# Nanobody variants against an MJ1316 domain protein

The target was the MJ1316 RNA cyclic group end recognition domain-containing protein from a Candidatus Woesearchaeota archaeon.

Target sequence: MQTIRELLNKIRWDKKENPKEYTIGYLDRVKNRIIKLPLDELEELKTADFSFTIYDEQGHSHQIPFHRIKRVWKKNVLVWERKGLFLE

Starting nanobody, numbered sequentially along the chain: QVQLVESGGGLVQPGGSLRLSCAASGFTFEDYRMNWYRQVPGQGLEWVTSIFLSGRTLYADSVKGRFTVSRDNPKSTVSLQMNSLKPEDTGVYYCMANRVFKPEDKHWGQGTQVTVSS

A model of the two together, with the target as the first chain:
Amino acid sequence: MQTIRELLNKIRWDKKENPKEYTIGYLDRVKNRIIKLPLDELEELKTADFSFTIYDEQGHSHQIPFHRIKRVWKKNVLVWERKGLFLE
Amino acid sequence: QVQLVESGGGLVQPGGSLRLSCAASGFTFEDYRMNWYRQVPGQGLEWVTSIFLSGRTLYADSVKGRFTVSRDNPKSTVSLQMNSLKPEDTGVYYCMANRVFKPEDKHWGQGTQVTVSS
Repeated sequence: MQTIRELLNKIRWDKKENPKEYTIGYLDRVKNRIIKLPLDELEELKTADFSFTIYDEQGHSHQIPFHRIKRVWKKNVLVWERKGLFLE
Repeated sequence: QVQLVESGGGLVQPGGSLRLSCAASGFTFEDYRMNWYRQVPGQGLEWVTSIFLSGRTLYADSVKGRFTVSRDNPKSTVSLQMNSLKPEDTGVYYCMANRVFKPEDKHWGQGTQVTVSS
């Protein structure tokens, strides 16, 4: 089974992949909802830490663990989804 | 050949305004996030603002409400309107183009000096 880390590494290092075609959906625990973010709008991908960073609405950097990523789309087609989403 | 060339820096009195410009060539401009950083004397490089492919903008707390970033994709330029300038804003301003998933595609300009002094 492809993990989220394996998918993100493929998108990062496979020269045939274009990150701008991808969108991630991650859980924002403060707002308790899924936030969609184009993959090229991340601040940094910290694969060794199993996390990524984003800038919040105030311009502050936040590190978000990969396990909060729930869905990934390529050109608006769902290509990855975390199992058990509704039981959480 | 990728090039980023900043312009518009200079000497201005506190409370004044400047507009910086960054002209890009050698890459598909609309595919890149554009960023402004500044080097303040005696301090490290400080992120100032970013403008994403979508036109979405982010600002450091120290410049919010005073600075406005914009991009013109047909002209391959990014601009920084700086209002209500303070002595703390003095530094060398660099534009930077990047794609987060292609870290080797980070490109820097040469910088333009902004001096805020009476």

Nothing was measured in a laboratory: all structures and outcomes came from computational prediction.

## Round 1: Val100→Phe and Lys102→His

In the binder's CDR3, Val100 rested against target Leu42 and Glu44, while Lys102 hydrogen-bonded to the backbone of target Arg12 and touched Pro19. The predicted verdict on replacing both was unfavorable. No reliable complex emerged, and the starting design remained the parent sequence. Phenylalanine may have been too bulky, or histidine too short to reach the backbone.

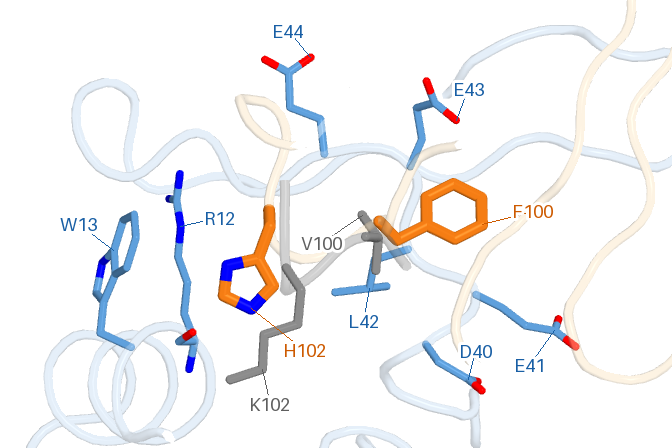
Val100→Phe and Lys102→His with target Arg12, Leu42 and Glu44, showing old side chains in gray, new ones in orange and target residues in blue. In every panel, a dashed line is a polar contact in that particular model; the text counts only contacts that most of the models share.

## Round 2: Arg56→Leu

Arg56, in CDR2, formed a salt bridge with target Glu41. With leucine there, the binder ended up binding worse in the prediction, and the change was dropped. Its placement became uncertain, possibly because a hydrophobic side chain offered no polar partner to this acidic surface.

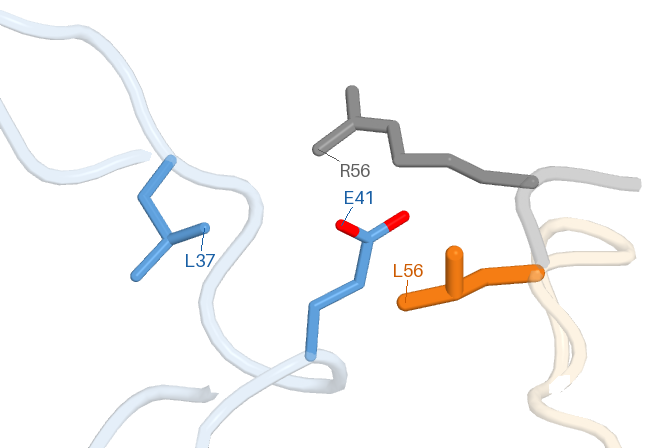
Arg56→Leu with target Leu37 and Glu41.

## Round 3: Leu58→Asn and Val100→Tyr

CDR2 Leu58 lay against target Tyr55, and Val100 against target Leu42 and Glu44. Together, the changes were expected to lower affinity, and neither was kept. The complex could not be modelled with confidence. A second setback involving an aromatic ring at position 100 suggested limited room there, although neither ring was tested alone.

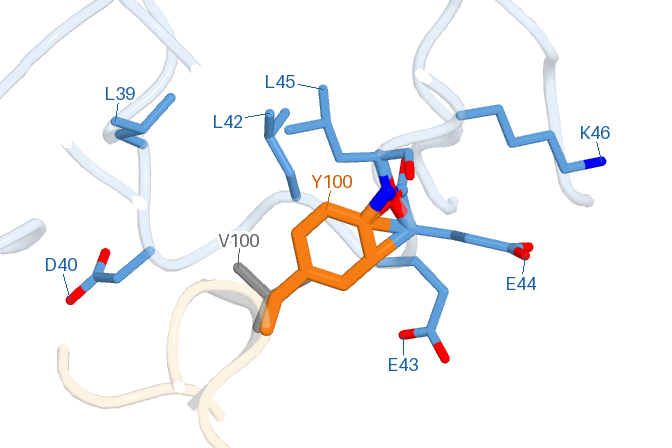
Val100→Tyr with target Leu42, Glu43 and Glu44.

## Round 4: Phe101→Met

CDR3 Phe101 occupied a largely hydrophobic patch formed by target Leu8, Ile11, Arg12, Pro19, Leu39, Leu42 and Leu45. With methionine, predicted binding improved, and this variant became the parent sequence.

Met101 gave up target Leu8 and Leu42 but held the rest. Binder Arg99 gained a hydrogen bond to target Asn18 and a salt bridge with Asp40, and the backbone of binder Ser54 bonded to target Glu41. The slimmer, flexible side chain may have let the loops settle into better polar contacts.

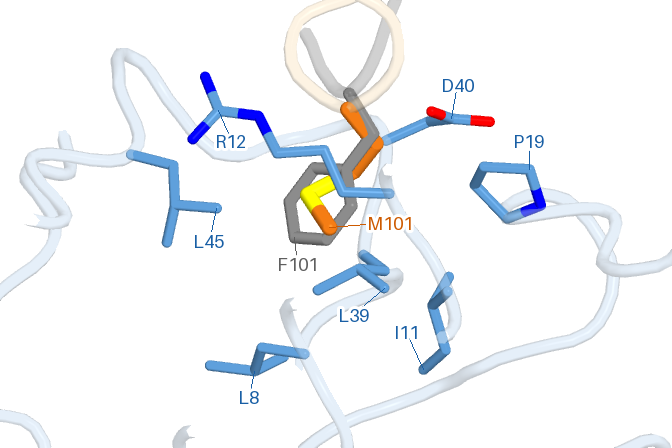
Phe101→Met with target Leu8, Ile11, Arg12, Pro19, Leu39 and Leu45.

## Round 5: Leu58→Ser

Binder Leu58 still leaned on target Tyr55. Computed affinity after the change to serine stood about level with that of the parent sequence, which was retained. Serine also touched Tyr55, suggesting that this contact did not need a large hydrophobic group.

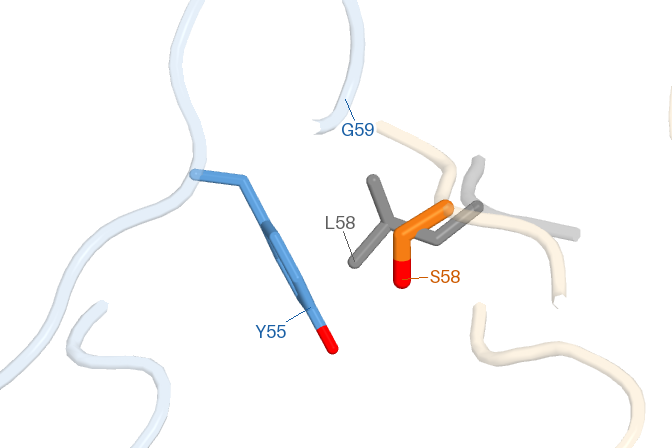
Leu58→Ser with target Tyr55 and Gly59.

## Round 6: Leu58→Ser and Lys102→Arg

Serine again replaced Leu58 beside target Tyr55, now alongside a change at binder Lys102, which bonded to the backbones of target Ile11 and Arg12 and touched Pro19. The prediction called this pair better, and both changes were carried forward.

Arg102 kept those bonds and added one to the backbone of target Glu17, although binder Arg99 lost its bond to target Asn18. Since serine alone had made little difference, arginine was the likely source of the gain: its guanidinium group can donate hydrogen bonds to several carbonyls at once.

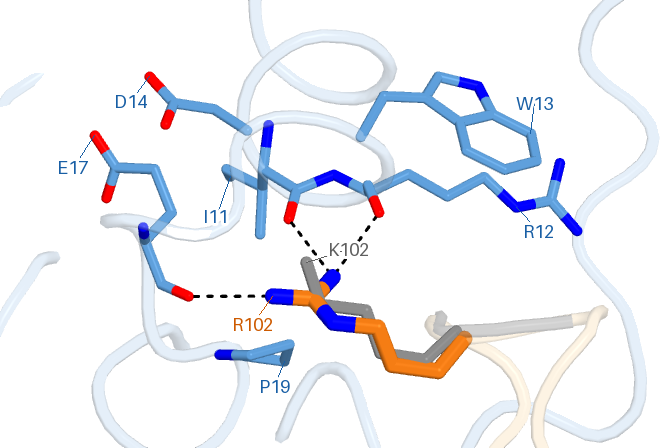
Lys102→Arg with target Ile11, Arg12, Glu17 and Pro19.

## Round 7: Arg56→Lys and Glu104→Asp

Binder Arg56 engaged both the side chain and backbone of target Glu41, and CDR3 Glu104 touched target Trp13. The doubly changed binder was modelled as binding about as well as before, so the parent sequence stayed.

Lys56 turned to target Tyr55, lying against it and bonding to its backbone, while Asp104 made no lasting contact. The salt bridge thus appeared replaceable when position 56 could find another polar partner, which leucine's side chain could not.

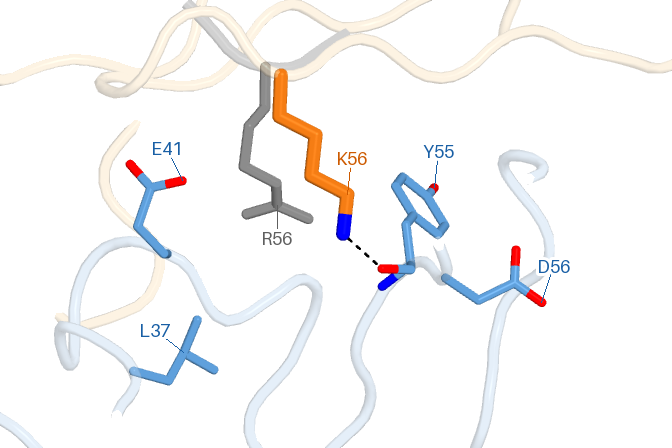
Arg56→Lys with target Glu41, Tyr55 and Asp56.

## Round 8: Leu53→Arg and Met101→Leu

CDR2 Leu53 touched target Asp40 and bonded through its backbone to Glu41, while binder Met101 sat in the hydrophobic patch. These changes were expected to lower affinity sharply and were discarded.

Arg53 formed a salt bridge with target Asp40 but approached the like charge of target Lys20. Leu101 no longer reached target Ile11 or Arg12. Binder Arg99 also lost its bridge to Asp40, and binder Pro103 its contact with target Trp13. Repulsion, competition for Asp40 and leucine's shorter reach could each have contributed.

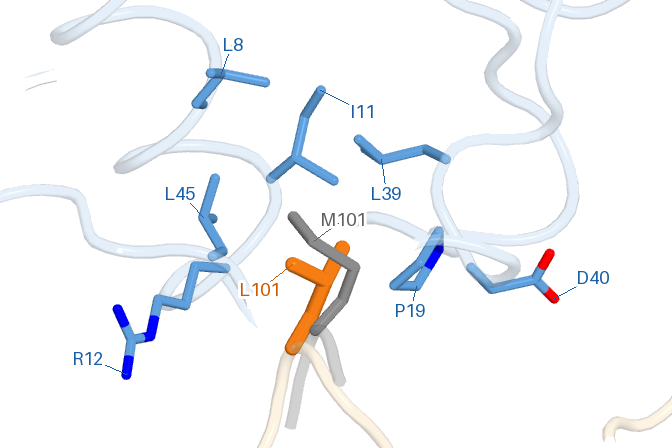
Met101→Leu with target Ile11, Arg12, Pro19, Leu39 and Leu45.

## Round 9: Phe52→Leu

CDR2 Phe52 lay across target Glu41, Glu43 and Tyr55. Predicted binding was essentially unaffected by leucine, and the parent sequence was kept.

Leu52 retained Glu41 and Tyr55, so an aromatic ring seemed unnecessary. Binder Arg56 left target Glu41, bonding to the Tyr55 backbone and touching Asp56 and Glu57, another sign that it could exchange partners at little cost.

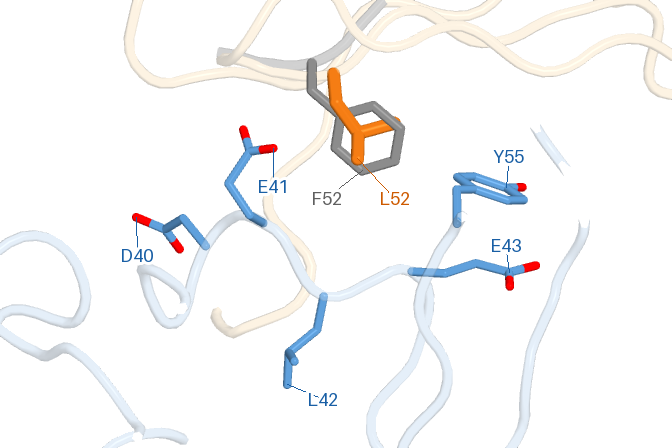
Phe52→Leu with target Glu41, Glu43 and Tyr55.

## Round 10: Leu53→Pro and Ser58→Asn

Binder Leu53 contacted target Asp40 and Glu41, and binder Ser58 touched target Tyr55. Modelled affinity after both changes stood above that of the parent sequence, which this variant replaced.

Asn58 kept Tyr55 and also reached target Gly59, hydrogen-bonding to its backbone. Pro53 only grazed the target, while binder Arg99 gained contact with target Pro19. The new bond, a stiffer CDR2 or both could explain the gain. Asparagine's presence here also cast further suspicion on Tyr100 in round 3.

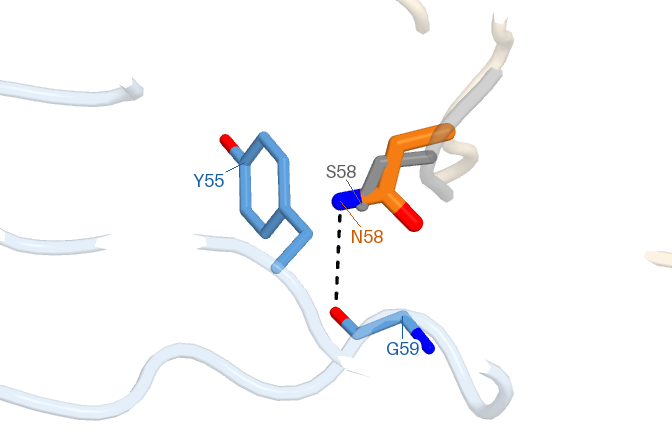
Ser58→Asn with target Tyr55 and Gly59.

## Round 11: Asn58→Ala and Met101→Glu

Binder Asn58 held target Tyr55 and Gly59, and Met101 filled the patch around target Ile11, Leu39 and Leu45. The computed verdict was far worse, and the pair was rejected. No dependable binding arrangement was found. Burying a carboxylate among hydrophobic residues was probably costly, although alanine also removed the side chain that bonded to Gly59.

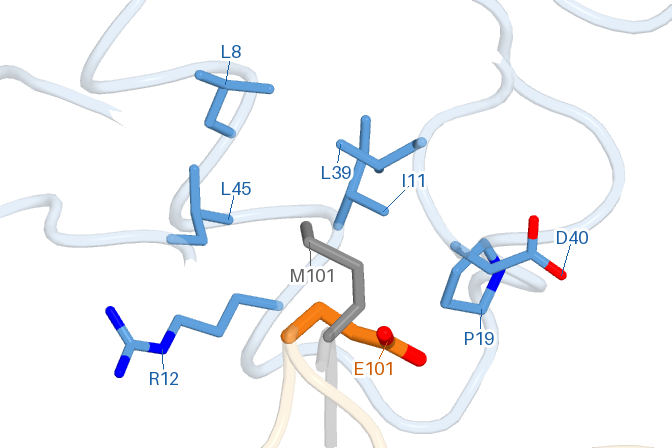
Met101→Glu with target Ile11, Leu39, Asp40 and Leu45.

## Round 12: Arg33→His and Arg99→Asn

CDR1 Arg33 bonded to the backbone of target Glu43, while CDR3 Arg99 contacted target Asn18, Pro19 and Asp40. With both replaced, the binder ended up with much weaker predicted binding, and the parent sequence stood. The model could not place it reliably. Shorter, largely neutral side chains presumably lacked the reach and charge for this acidic region, but their separate effects were unresolved.

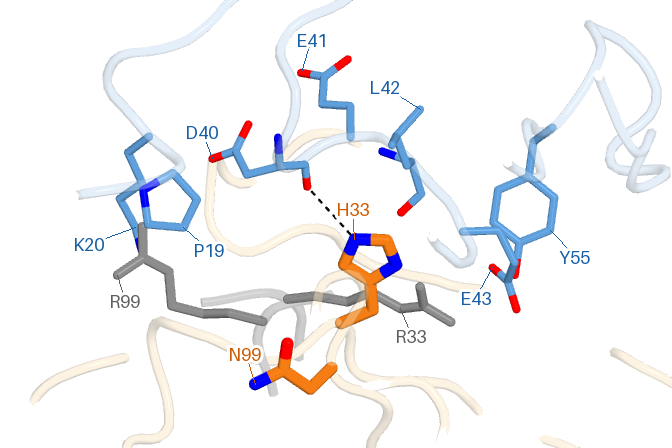
Arg33→His and Arg99→Asn with target Pro19, Asp40 and Glu43.

## Round 13: Val100→Leu and Arg102→Phe

Binder Val100 nestled against target Asp40, Leu42 and Glu44, and Arg102 bonded to the backbones of target Ile11, Arg12 and Glu17. The changes were expected to reduce affinity greatly and were not adopted. The binding geometry was left uncertain. Phenylalanine cannot donate arginine's hydrogen bonds, and leucine may have crowded position 100, as suspected for the aromatic residues.

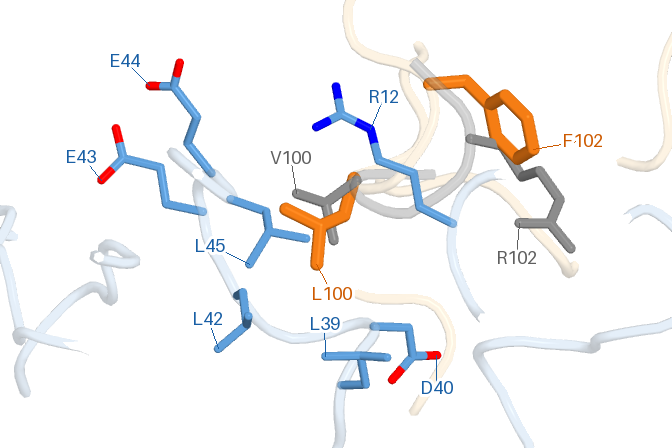
Val100→Leu and Arg102→Phe with target Arg12, Asp40, Leu42 and Glu44.

## Round 14: Pro53→Asn

Binder Pro53 made only glancing contact with target Asp40 and Glu41. With asparagine, predicted binding suffered, so proline stayed.

Asn53 was equally peripheral, but binder Arg99 lost contact with target Pro19. Direct contacts at position 53 did not explain the decline; proline may have helped by restraining the loop.

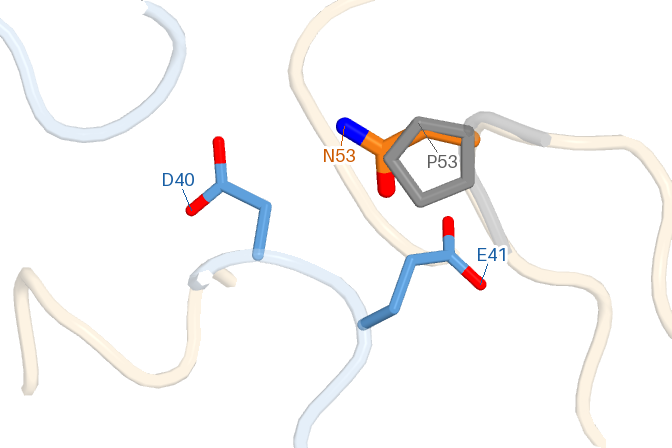
Pro53→Asn with target Asp40 and Glu41.

## Round 15: Asn58→Leu and Met101→Phe

These changes restored the starting residues at binder Asn58, beside target Tyr55 and Gly59, and at Met101, in the hydrophobic patch. Computed affinity fell below that of the parent sequence, which was retained.

Leu58 touched only Tyr55, forfeiting the Gly59 bond. Phe101 regained target Leu8 and Leu42, while binder Val100 lost target Asp40. Although the effects could not be separated, the result agreed with round 4: broader contact at position 101 need not mean a better fit.

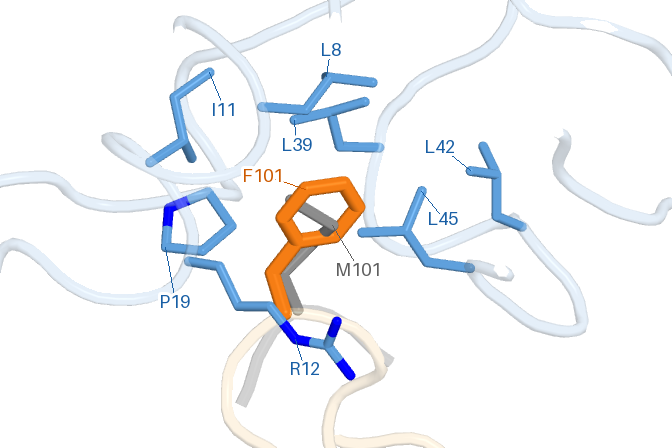
Met101→Phe with target Leu8, Ile11, Leu39, Leu42 and Leu45.

## Round 16: Arg99→Glu and Pro103→Lys

Binder Arg99 formed a salt bridge with target Asp40 and contacted Asn18 and Pro19, while CDR3 Pro103 rested on target Arg12 and Trp13. The prediction judged the pair far worse, and it was set aside. No trustworthy complex resulted. Glutamate facing Asp40 and lysine beside Arg12 could both have caused repulsion, and losing proline may have loosened the loop.

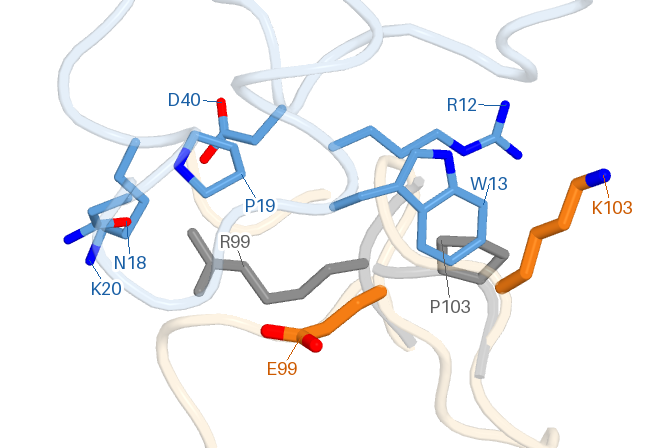
Pro103→Lys and Arg99→Glu with target Arg12, Trp13, Asn18 and Asp40.

## What the predictions favored

The best design came from round 10 and carried Leu53→Pro, Leu58→Asn, Phe101→Met and Lys102→Arg. It was predicted to bind far better than the starting nanobody, although its interface was modelled with only moderate confidence.

Final sequence: QVQLVESGGGLVQPGGSLRLSCAASGFTFEDYRMNWYRQVPGQGLEWVTSIFPSGRTNYADSVKGRFTVSRDNPKSTVSLQMNSLKPEDTGVYYCMANRVMRPEDKHWGQGTQVTVSS

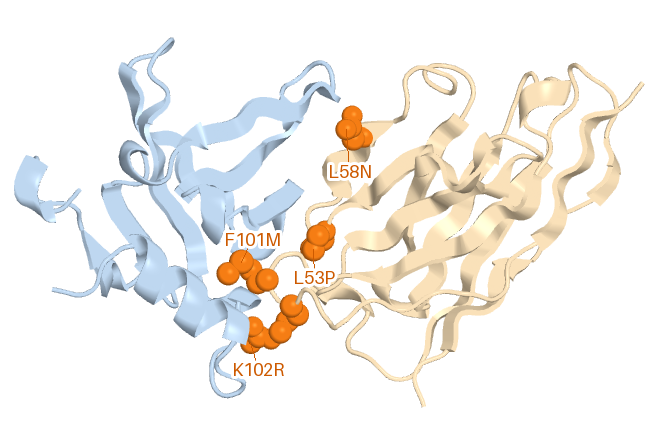
The whole final complex, with the target in pale blue, the binder in pale orange and side chains differing from the start as orange spheres.

The predictions favored an interface centered on binder CDR3. Position 101 suited flexible, hydrophobic methionine against target Ile11, Pro19, Leu39 and Leu45, and position 102 suited arginine bonding to the target backbone. Paired changes gave less direct support for keeping compact Val100, Arg99 opposite target Asp40, Pro103 against target Trp13, and CDR1 Arg33 by the backbone of target Glu43.

In CDR2, the preferred residues were proline at 53, a long basic side chain at 56 and probably asparagine at 58, reaching target Gly59. Position 52 accepted either phenylalanine or leucine.

The predictions argued against leucine at 56 and asparagine at 53. On the weaker evidence of paired changes, they also discouraged larger side chains at 100, charge or leucine at 101, rings at 102, loss of positive charge at 99, and basic residues near target Lys20 or Arg12 at positions 53 and 103.